The target was a putative GNAT family N-acyltransferase from Sinobacterium.

Target sequence: MTTLNSSKIKVQPVNWFNYQKELTEIRTKVFIEEQSCPPDEEWDEYDRSSKHFIAYQDDIVLGCGRLMESGQIGRMAVYKHARGLGVGGAILATIVKYCAANNIENVMLNAQTHAIGFYQRYGFEATGDTFMEAGIPHQKMTLSN

Starting minibinder sequence: MSGRERIERIAREVMREFEDEYEIELVSIGRKGGLLFIALRARNRRTGREVIIVYILHNVDEMSWEEIAEELEEAREDFRRELREKLEELR

Structure prediction before any mutation:
Amino acid sequence: MTTLNSSKIKVQPVNWFNYQKELTEIRTKVFIEEQSCPPDEEWDEYDRSSKHFIAYQDDIVLGCGRLMESGQIGRMAVYKHARGLGVGGAILATIVKYCAANNIENVMLNAQTHAIGFYQRYGFEATGDTFMEAGIPHQKMTLSN
Amino acid sequence: MSGRERIERIAREVMREFEDEYEIELVSIGRKGGLLFIALRARNRRTGREVIIVYILHNVDEMSWEEIAEELEEAREDFRRELREKLEELR
């Protein structure tokens, strides 16, 4: 079990080609093995053109996220042992900062309704109606400003 | 035998090596986003504990199914090792 300490969580923007082994390992463990996502639904054609983000502390990989060319954020994954320690927030903050620095507009995501408060702290606002995906209620959220 | 059928055959041959202790079912073989993935469901016969195991070959976007099958044949030992490791976690 990895122990997180006072070292700062760092988030690195990466491309798919150079980091696909690390990214597929994180997402397999979290989405497929832990959350039972069907394997043929986890992978899609957008990974290759997307900007990805890997979080680490002291060279230990903690999680990842994805920003599609469209501005859609997704595939936010944090290893079980690293949850509750601000890793997801660090990834999201880095993505938002990246979007501002690169003039990426129309930044959005589809949040499970129980997580709306988390995204609101990072500048996202819920829009439109709730919808069901995989039996879980979701709502689109867009980045304000 | 098509390349896709060869891939399935290789997977089943490796799975068979663990049949005494585990019940292993081939769930899917897919190709998407430059990946080949082989998904297995494994159950420890003694404890009943179950896991999904996924083996991935990367960078297959420009390959034919036959070329992917050749790549998997070359990676057979890697596949066996990874499967063994994941099954050991299931003990």
């Amino acid at each position: 079990m990895t122990t997180l300490n006072s070292s700062k969580i760092k988030v690195q923007p990466v491309n798919w080609f150079n980091y696909q082994k690390e990214l597929t390992e994180i997402r397999t463990k979290v989405f497929i093995e832990e959350q039972s996502c069907p394997p043929d639904e986890e992978w899609d054609e957008y990974d290759r053109s997307s900007k990805h983000f890997i979080a680490y502390q002291d060279d230990i990989v903690l999680g990842c996220g994805r920003l599609m060319e469209s501005g859609q954020i997704g595939r936010m994954a944090v290893y079980k042992h690293a949850r509750g320690l601000g890793v997801g927030g660090a990834i999201l903050a880095t993505i938002v900062k990246y979007c501002a620095a690169n003039n990426i507009e129309n930044v959005m995501l589809n949040a499970q309704t129980h997580a709306i408060g988390f995204y609101q702290r990072y500048g996202f606002e819920a829009t439109g109606d709730t919808f069901m995906e995989a039996g879980i209620p979701h709502q689109k959220m867009t980045l304000s400003n | 035998m098509s390349g896709r059928e060869r891939i399935e055959r290789i997977a089943r041959e490796v799975m068979r090596e663990f049949e005494d202790e585990y019940e292993i079912e081939l769930v899917s073989i897919g190709r998407k986003g430059g990946l080949l993935f082989i998904a297995l469901r494994a159950r420890n016969r003694r404890t009943g504990r179950e896991v999904i195991i996924v083996y991935i070959l990367h960078n297959v976007d420009e390959m034919s199914w036959e070329e992917i099958a050749e790549e998997l044949e070359e990676a057979r030992e890697d596949f066996r090792r990874e499967l063994r490791e994941k099954l050991e976690e299931l003990r």

All structures and binding effects described here were predicted computationally, and none was measured in an experiment.

Binding was first evaluated for the binder mutation N59L, which was predicted to hurt it severely. In the starting design, the first parent, N59 sat in a loop and hydrogen bonded to the target's Q20. A leucine side chain cannot make that bond, which may explain why the variant had no reliable placement on the target.

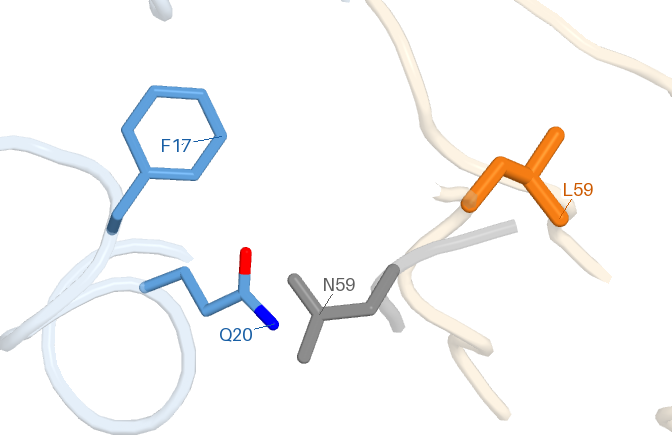
N59L beside target F17 and Q20, with the old side chain in gray, the new one in orange and target residues in blue. In every panel, a dashed line is a polar contact in that particular model; the description keeps to bonds found in a majority of the models.

Scoring of A39I+H58D placed its predicted binding far below the parent's. A39, on strand 2, had rested against target P39, while H58, on strand 3, had lain against target Q20 and K21 and hydrogen bonded to T24. No convincing complex emerged. Crowding by isoleucine or partial burial of the aspartate's charge could have been responsible, but the two were not tested separately.

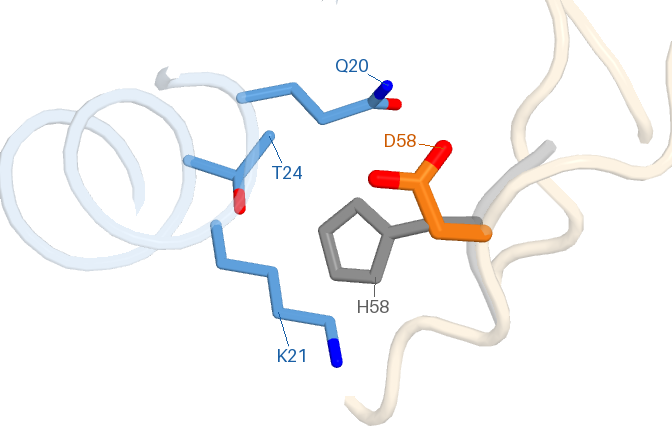
H58D near target Q20, K21 and T24, with the variant superimposed on the parent's pose.

Versus the parent, I56M was predicted to bind worse. On strand 3, I56 had touched target W43, and methionine kept that contact while also reaching T24. Extra reach was therefore not enough, perhaps because a flexible side chain costs more to hold still and suits a strand less well than branched isoleucine.

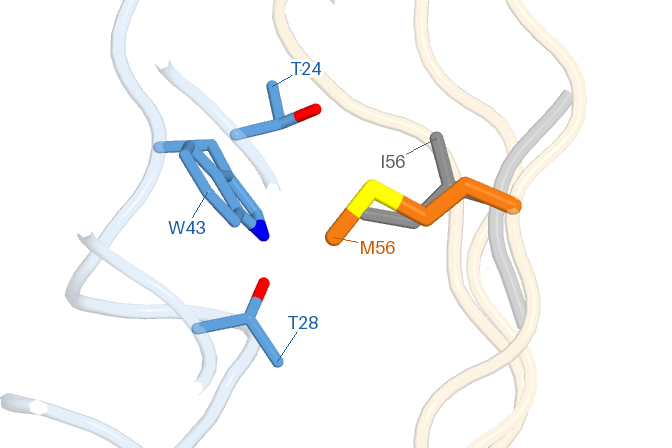
I56M with target T24, T28 and W43.

Computed binding strength for N59T+D61Q seemed far lower than for the parent. These loop positions had supplied a hydrogen bond to target Q20 and a salt bridge to target R48, respectively. Threonine has less reach than asparagine, and glutamine lacks a charge, so either interaction may have suffered. The variant's position on the target was too uncertain to tell.

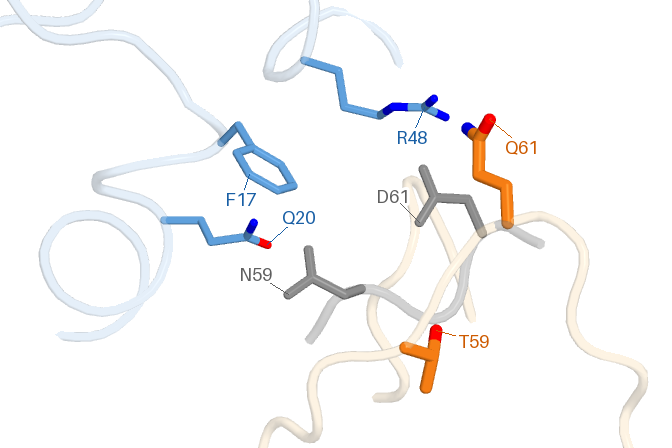
N59T+D61Q superimposed on the parent's pose, near target F17, Q20 and R48.

Modeling suggested that, upon K32R+A39V, the binder lost affinity. K32, on strand 1, had hydrogen bonded to the backbone of target D40 and lain along W43 and D44. Arginine kept all but the D44 contact, and V39 still met target P39. These modest differences did not reveal which mutation caused the loss.

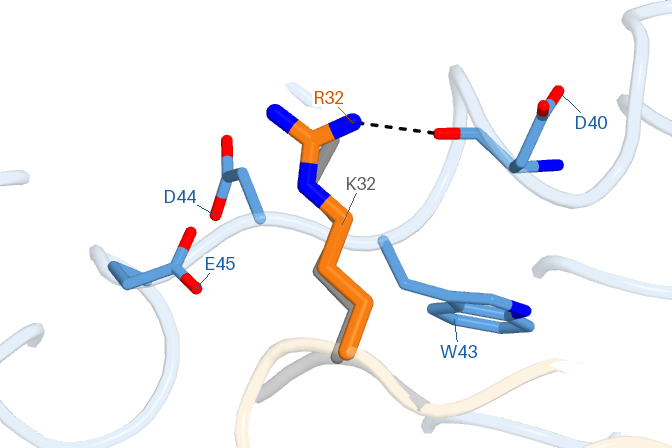
K32R among target D40, W43, D44 and E45.

Evaluation of G33D indicated that it hurt modeled binding. This loop glycine had only grazed target W16, D44 and R48. Aspartate pressed against target D44 and hydrogen bonded to the backbone of E45, while binder A39 lost contact with target P39. Placing a negative charge beside acidic residues, or restricting the loop, plausibly outweighed the new bond.

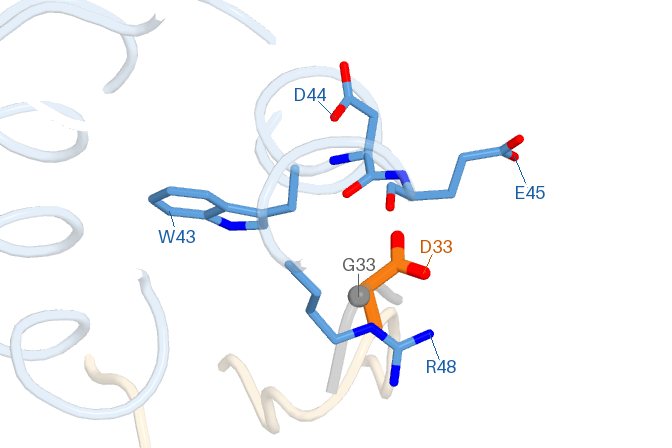
G33D beside target W43, D44, E45 and R48.

Predictions put K32E+L35A far below the parent, with no dependable bound arrangement. L35, on strand 2, had nestled against target W16, T24 and W43, and alanine removed most of that hydrophobic side chain. K32E reversed a charge next to the target's acidic D40 and D44. Either change could have been damaging by itself.

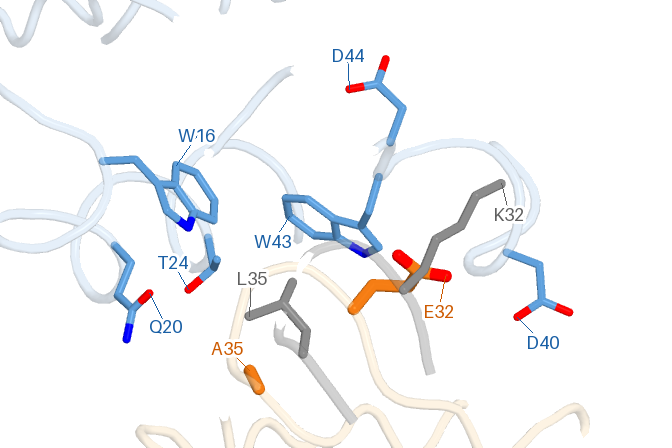
K32E+L35A with target W16, Q20, T24, D40, W43 and D44.

Compared with the parent, F37N+I56A was expected to bind far worse. F37, on strand 2, had covered target P39, D40 and W43, and binder I56 had leaned on the same tryptophan. The variant could not be placed with confidence, probably because shrinking both side chains stripped away much of the nonpolar surface facing W43.

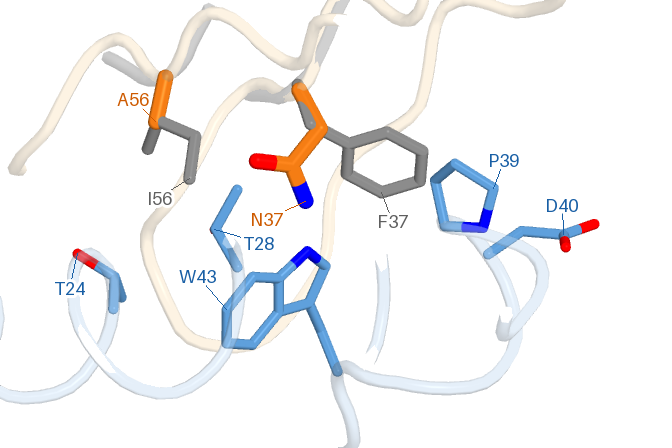
F37N+I56A overlaid on the parent's pose, with target T24, T28, P39, D40 and W43.

Predicted binding strength for F37W was higher than for the parent. Tryptophan met the same target residues as phenylalanine, P39, D40 and W43, and its larger ring system may have covered them more fully. Elsewhere, binder E89 gained a salt bridge to target K29, and binder A39 lost its contact with P39. This variant replaced the starting design as the parent.

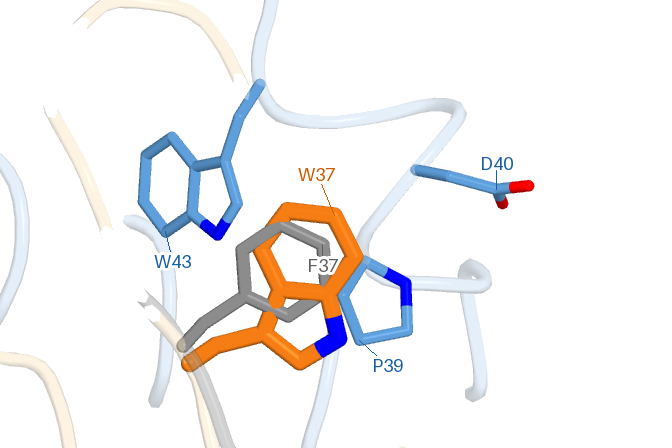
F37W against target P39, D40 and W43.

Upon G33K, the modeled binder lost affinity. In the new parent, G33 made a backbone hydrogen bond to target E45. Lysine instead lay against E45 and made a backbone hydrogen bond to target R48, while binder V54 gained one to target E33. Since both charges had now fared poorly here, side chain size or loop geometry seemed a likelier problem than the sign of the charge.

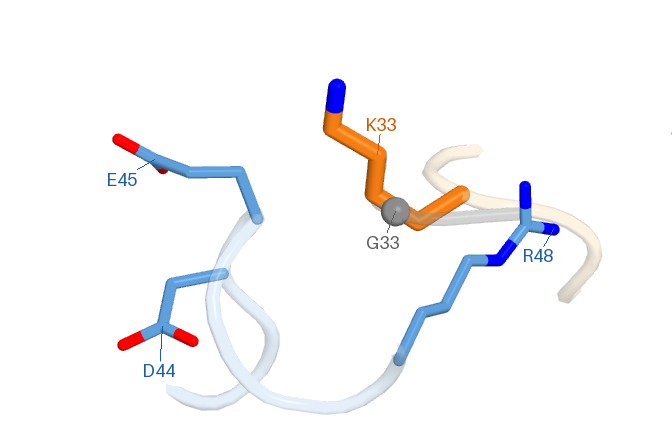
G33K beside target D44, E45 and R48.

Binding was evaluated for E89K, which neither helped nor hurt in the prediction. The mutation, on helix 2, removed the salt bridge to target K29, and lysine found no lasting partner. That bridge apparently contributed little, as is common for charge pairs exposed to water. The parent was kept.

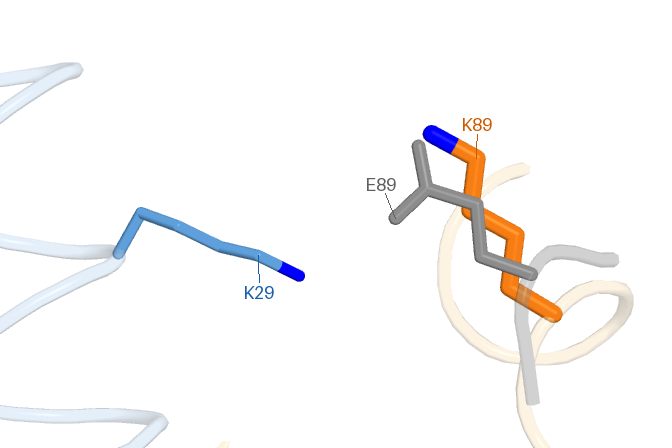
E89K and target K29.

Scoring of E89R placed its computed binding about level with the parent's. Arginine replaced the same salt bridge with a positive charge close to target K29. Even this potential repulsion had no clear cost, supporting the inference that binder position 89 mattered little. E89 stayed.

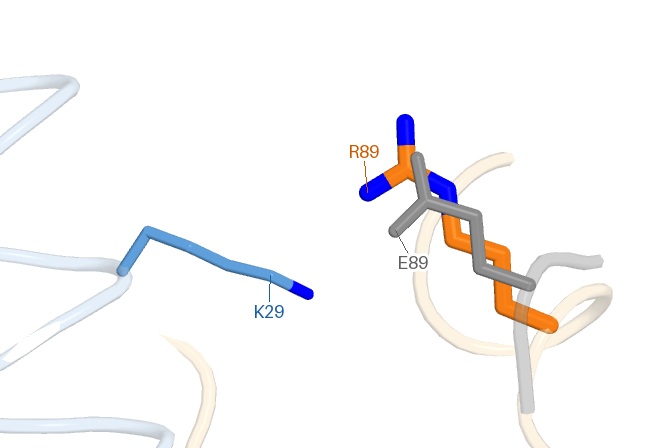
E89R and target K29.

Versus the parent, L35F was predicted to bind far worse, and it yielded no trustworthy complex. Leucine had fitted among target W16, T24 and W43. Phenylalanine is also hydrophobic, so the likely difficulty was shape, with a broad, rigid ring unable to occupy the same space.

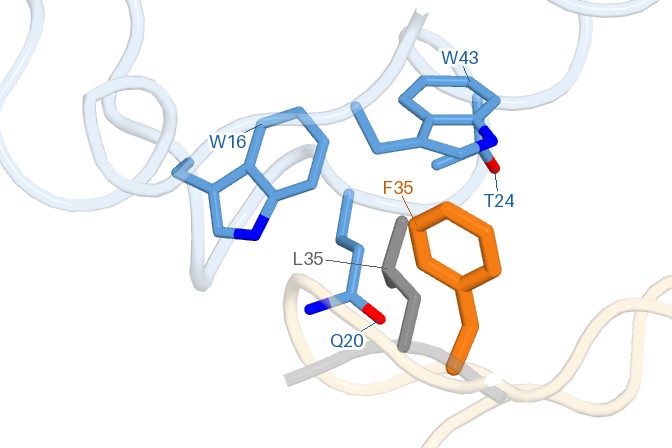
L35F among target W16, Q20, T24 and W43.

Modeled binding strength for I56Y seemed higher than for the parent, in which I56 touched target T24 and W43. Tyrosine stayed against W43 and added hydrogen bonds to target T28 and W43. Nearby, binder K32 reached target E45, and binder H58 moved its hydrogen bond from target T24 to Q20 while still touching T24. Binder V54 lost target I32, and the bridge from binder E89 to target K29 disappeared. A rigid ring with a polar tip may have suited this partly polar site in a way methionine had not. I56Y was carried forward with F37W.

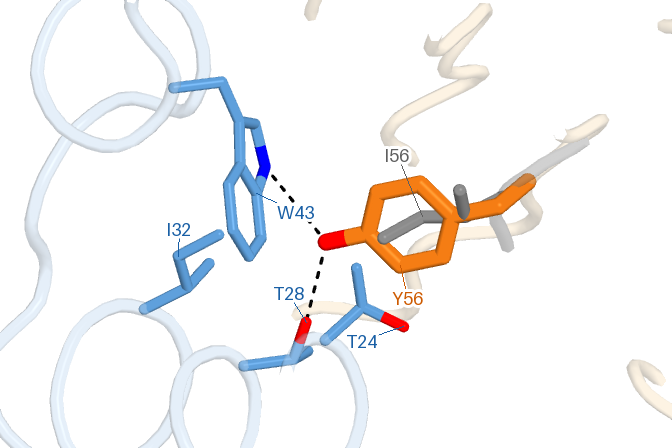
I56Y with target T24, T28, I32 and W43.

Modeling suggested that, upon K32R+I52A, the binder roughly retained its affinity. Arginine preserved lysine's hydrogen bonds to the backbone of target D40 and W43 and its contact with D44, but no longer packed against W43 or E45. I52, on strand 3, had only brushed target I32 and E33, and alanine still brushed E33. Arginine thus appeared tolerable in this setting, but neither mutation was adopted.

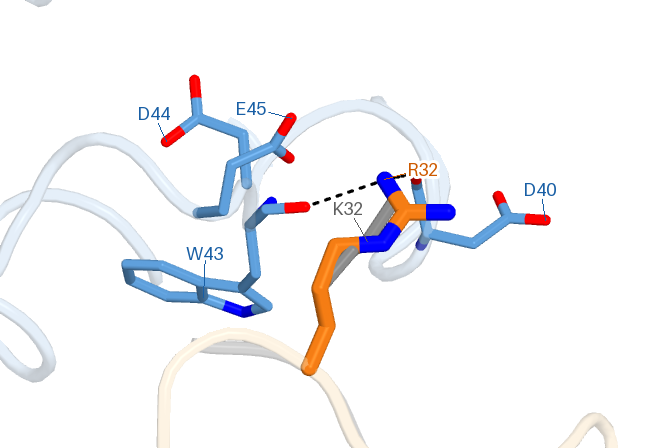
K32R near target D40, W43, D44 and E45.

When G33A was evaluated, it made little difference to predicted binding. The backbone hydrogen bond moved from target E45 to W16, which alanine also touched. Binder N59 gained contact with target F17 and a backbone hydrogen bond to Q20, whereas binder K32 lost its hold on target W43 and E45. The gains and losses may have canceled out, and glycine was retained.

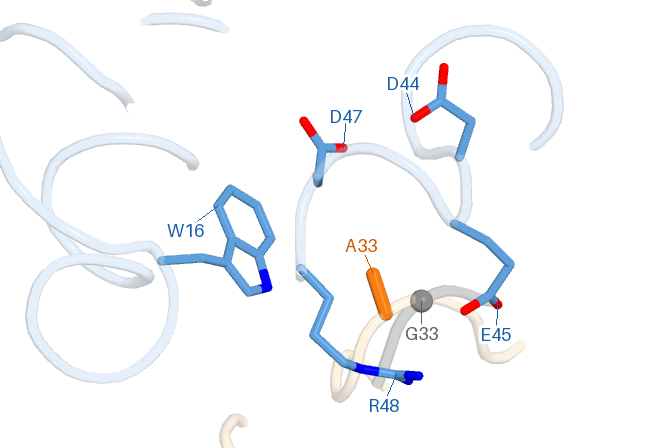
G33A with target W16, D44, E45, D47 and R48.

Scoring of V51R+H58F placed its predicted binding above the parent's. On strand 3, V51 had made no persistent contact, but arginine formed a salt bridge with target E33, despite approaching the positive K29. F58 lay against target Q20, K21 and T24 as histidine had, without the hydrogen bond to Q20. Binder Y56 and N59 gained contact with target T24 and F17, respectively, while binder K32 lost its bond to the target's W43 backbone and its contact with E45. The new charge pair, the more hydrophobic ring or both could explain the gain. Both mutations entered the parent.

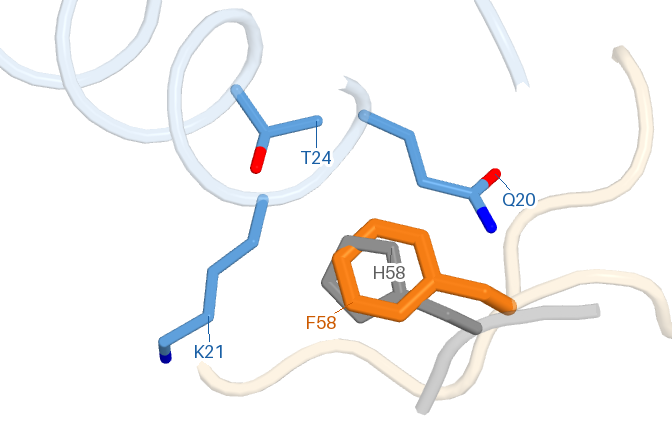
H58F against target Q20, K21 and T24.

Relative to this parent, L35I was expected to bind about equally well. Isoleucine kept contact with target W43 but not W16 or T24, and binder N59 slipped away from target F17. An aliphatic side chain of the same size seemed acceptable where phenylalanine had not been. Leucine remained in place.

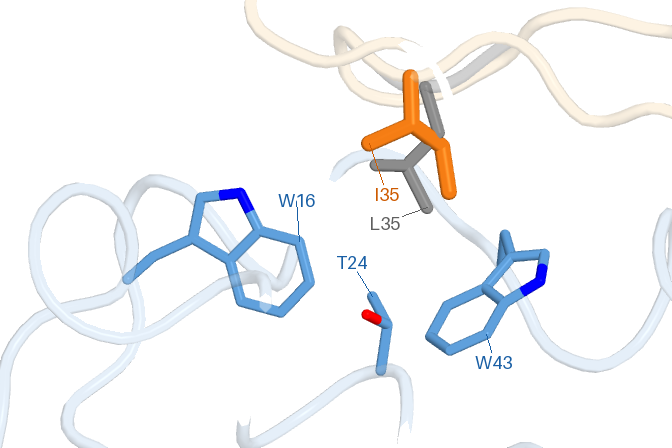
L35I among target W16, T24 and W43.

Computed binding strength for S28T seemed level with the parent's. Serine and threonine at this strand 1 position both merely skimmed target P39, so the added methyl group probably had little to act on. Binder N59 again lost target F17 without evident cost. The mutation was not kept.

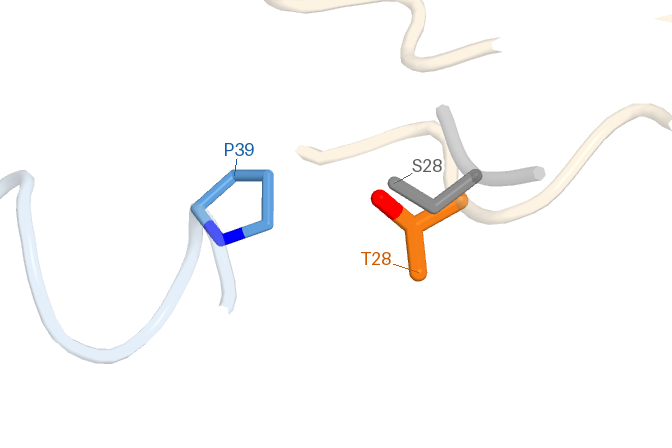
S28T near target P39.

The best design overall carried F37W+V51R+I56Y+H58F. It was predicted to bind far better than the starting design, and its interface was modeled with confidence.

Final sequence: MSGRERIERIAREVMREFEDEYEIELVSIGRKGGLLWIALRARNRRTGRERIIVYYLFNVDEMSWEEIAEELEEAREDFRRELREKLEELR

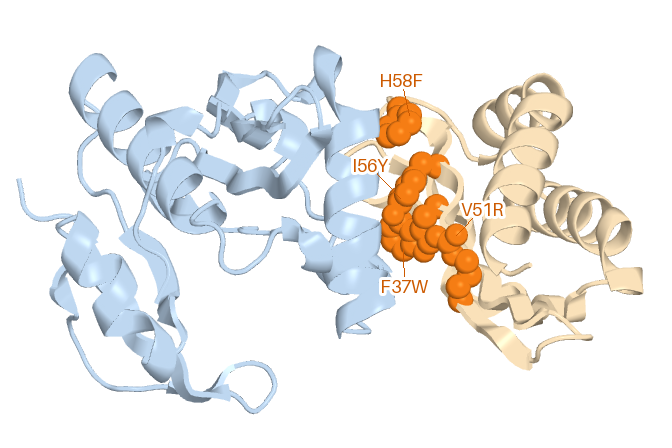
The whole final complex, with the target in pale blue, the binder in pale orange and side chains that differ from the start as orange spheres.

Taken together, the predictions favored a binder whose strands surrounded the target's W43 with closely fitting side chains. That meant a large aromatic, tryptophan, at binder position 37, which also covered target P39 and D40. Position 56 did best with tyrosine, which combined packing with hydrogen bonds to target T28 and W43. Position 35 suited a medium aliphatic residue, leucine or isoleucine.

Around that center, the favored binder had a positive residue at 32 facing target D40 and D44, asparagine at 59 for target Q20, and aspartate at 61 for target R48, although the evidence for 32 and 61 came only from paired mutations. Arginine at 51, facing target E33, and phenylalanine at 58, over target Q20, K21 and T24, were favored as a pair. Binder position 33 was best kept small, as glycine or alanine, while 28 and 89 were indifferent to the changes tried.

The predictions argued against phenylalanine at binder position 35, methionine at 56, leucine at 59 and either charge at 33. They also disfavored combinations that shrank the hydrophobic residues around target W43, put an acid at binder position 32 or 58, or enlarged binder A39. Added contacts alone did not ensure better modeled binding, which seemed to depend on matching each side chain's shape and polarity to its part of the target.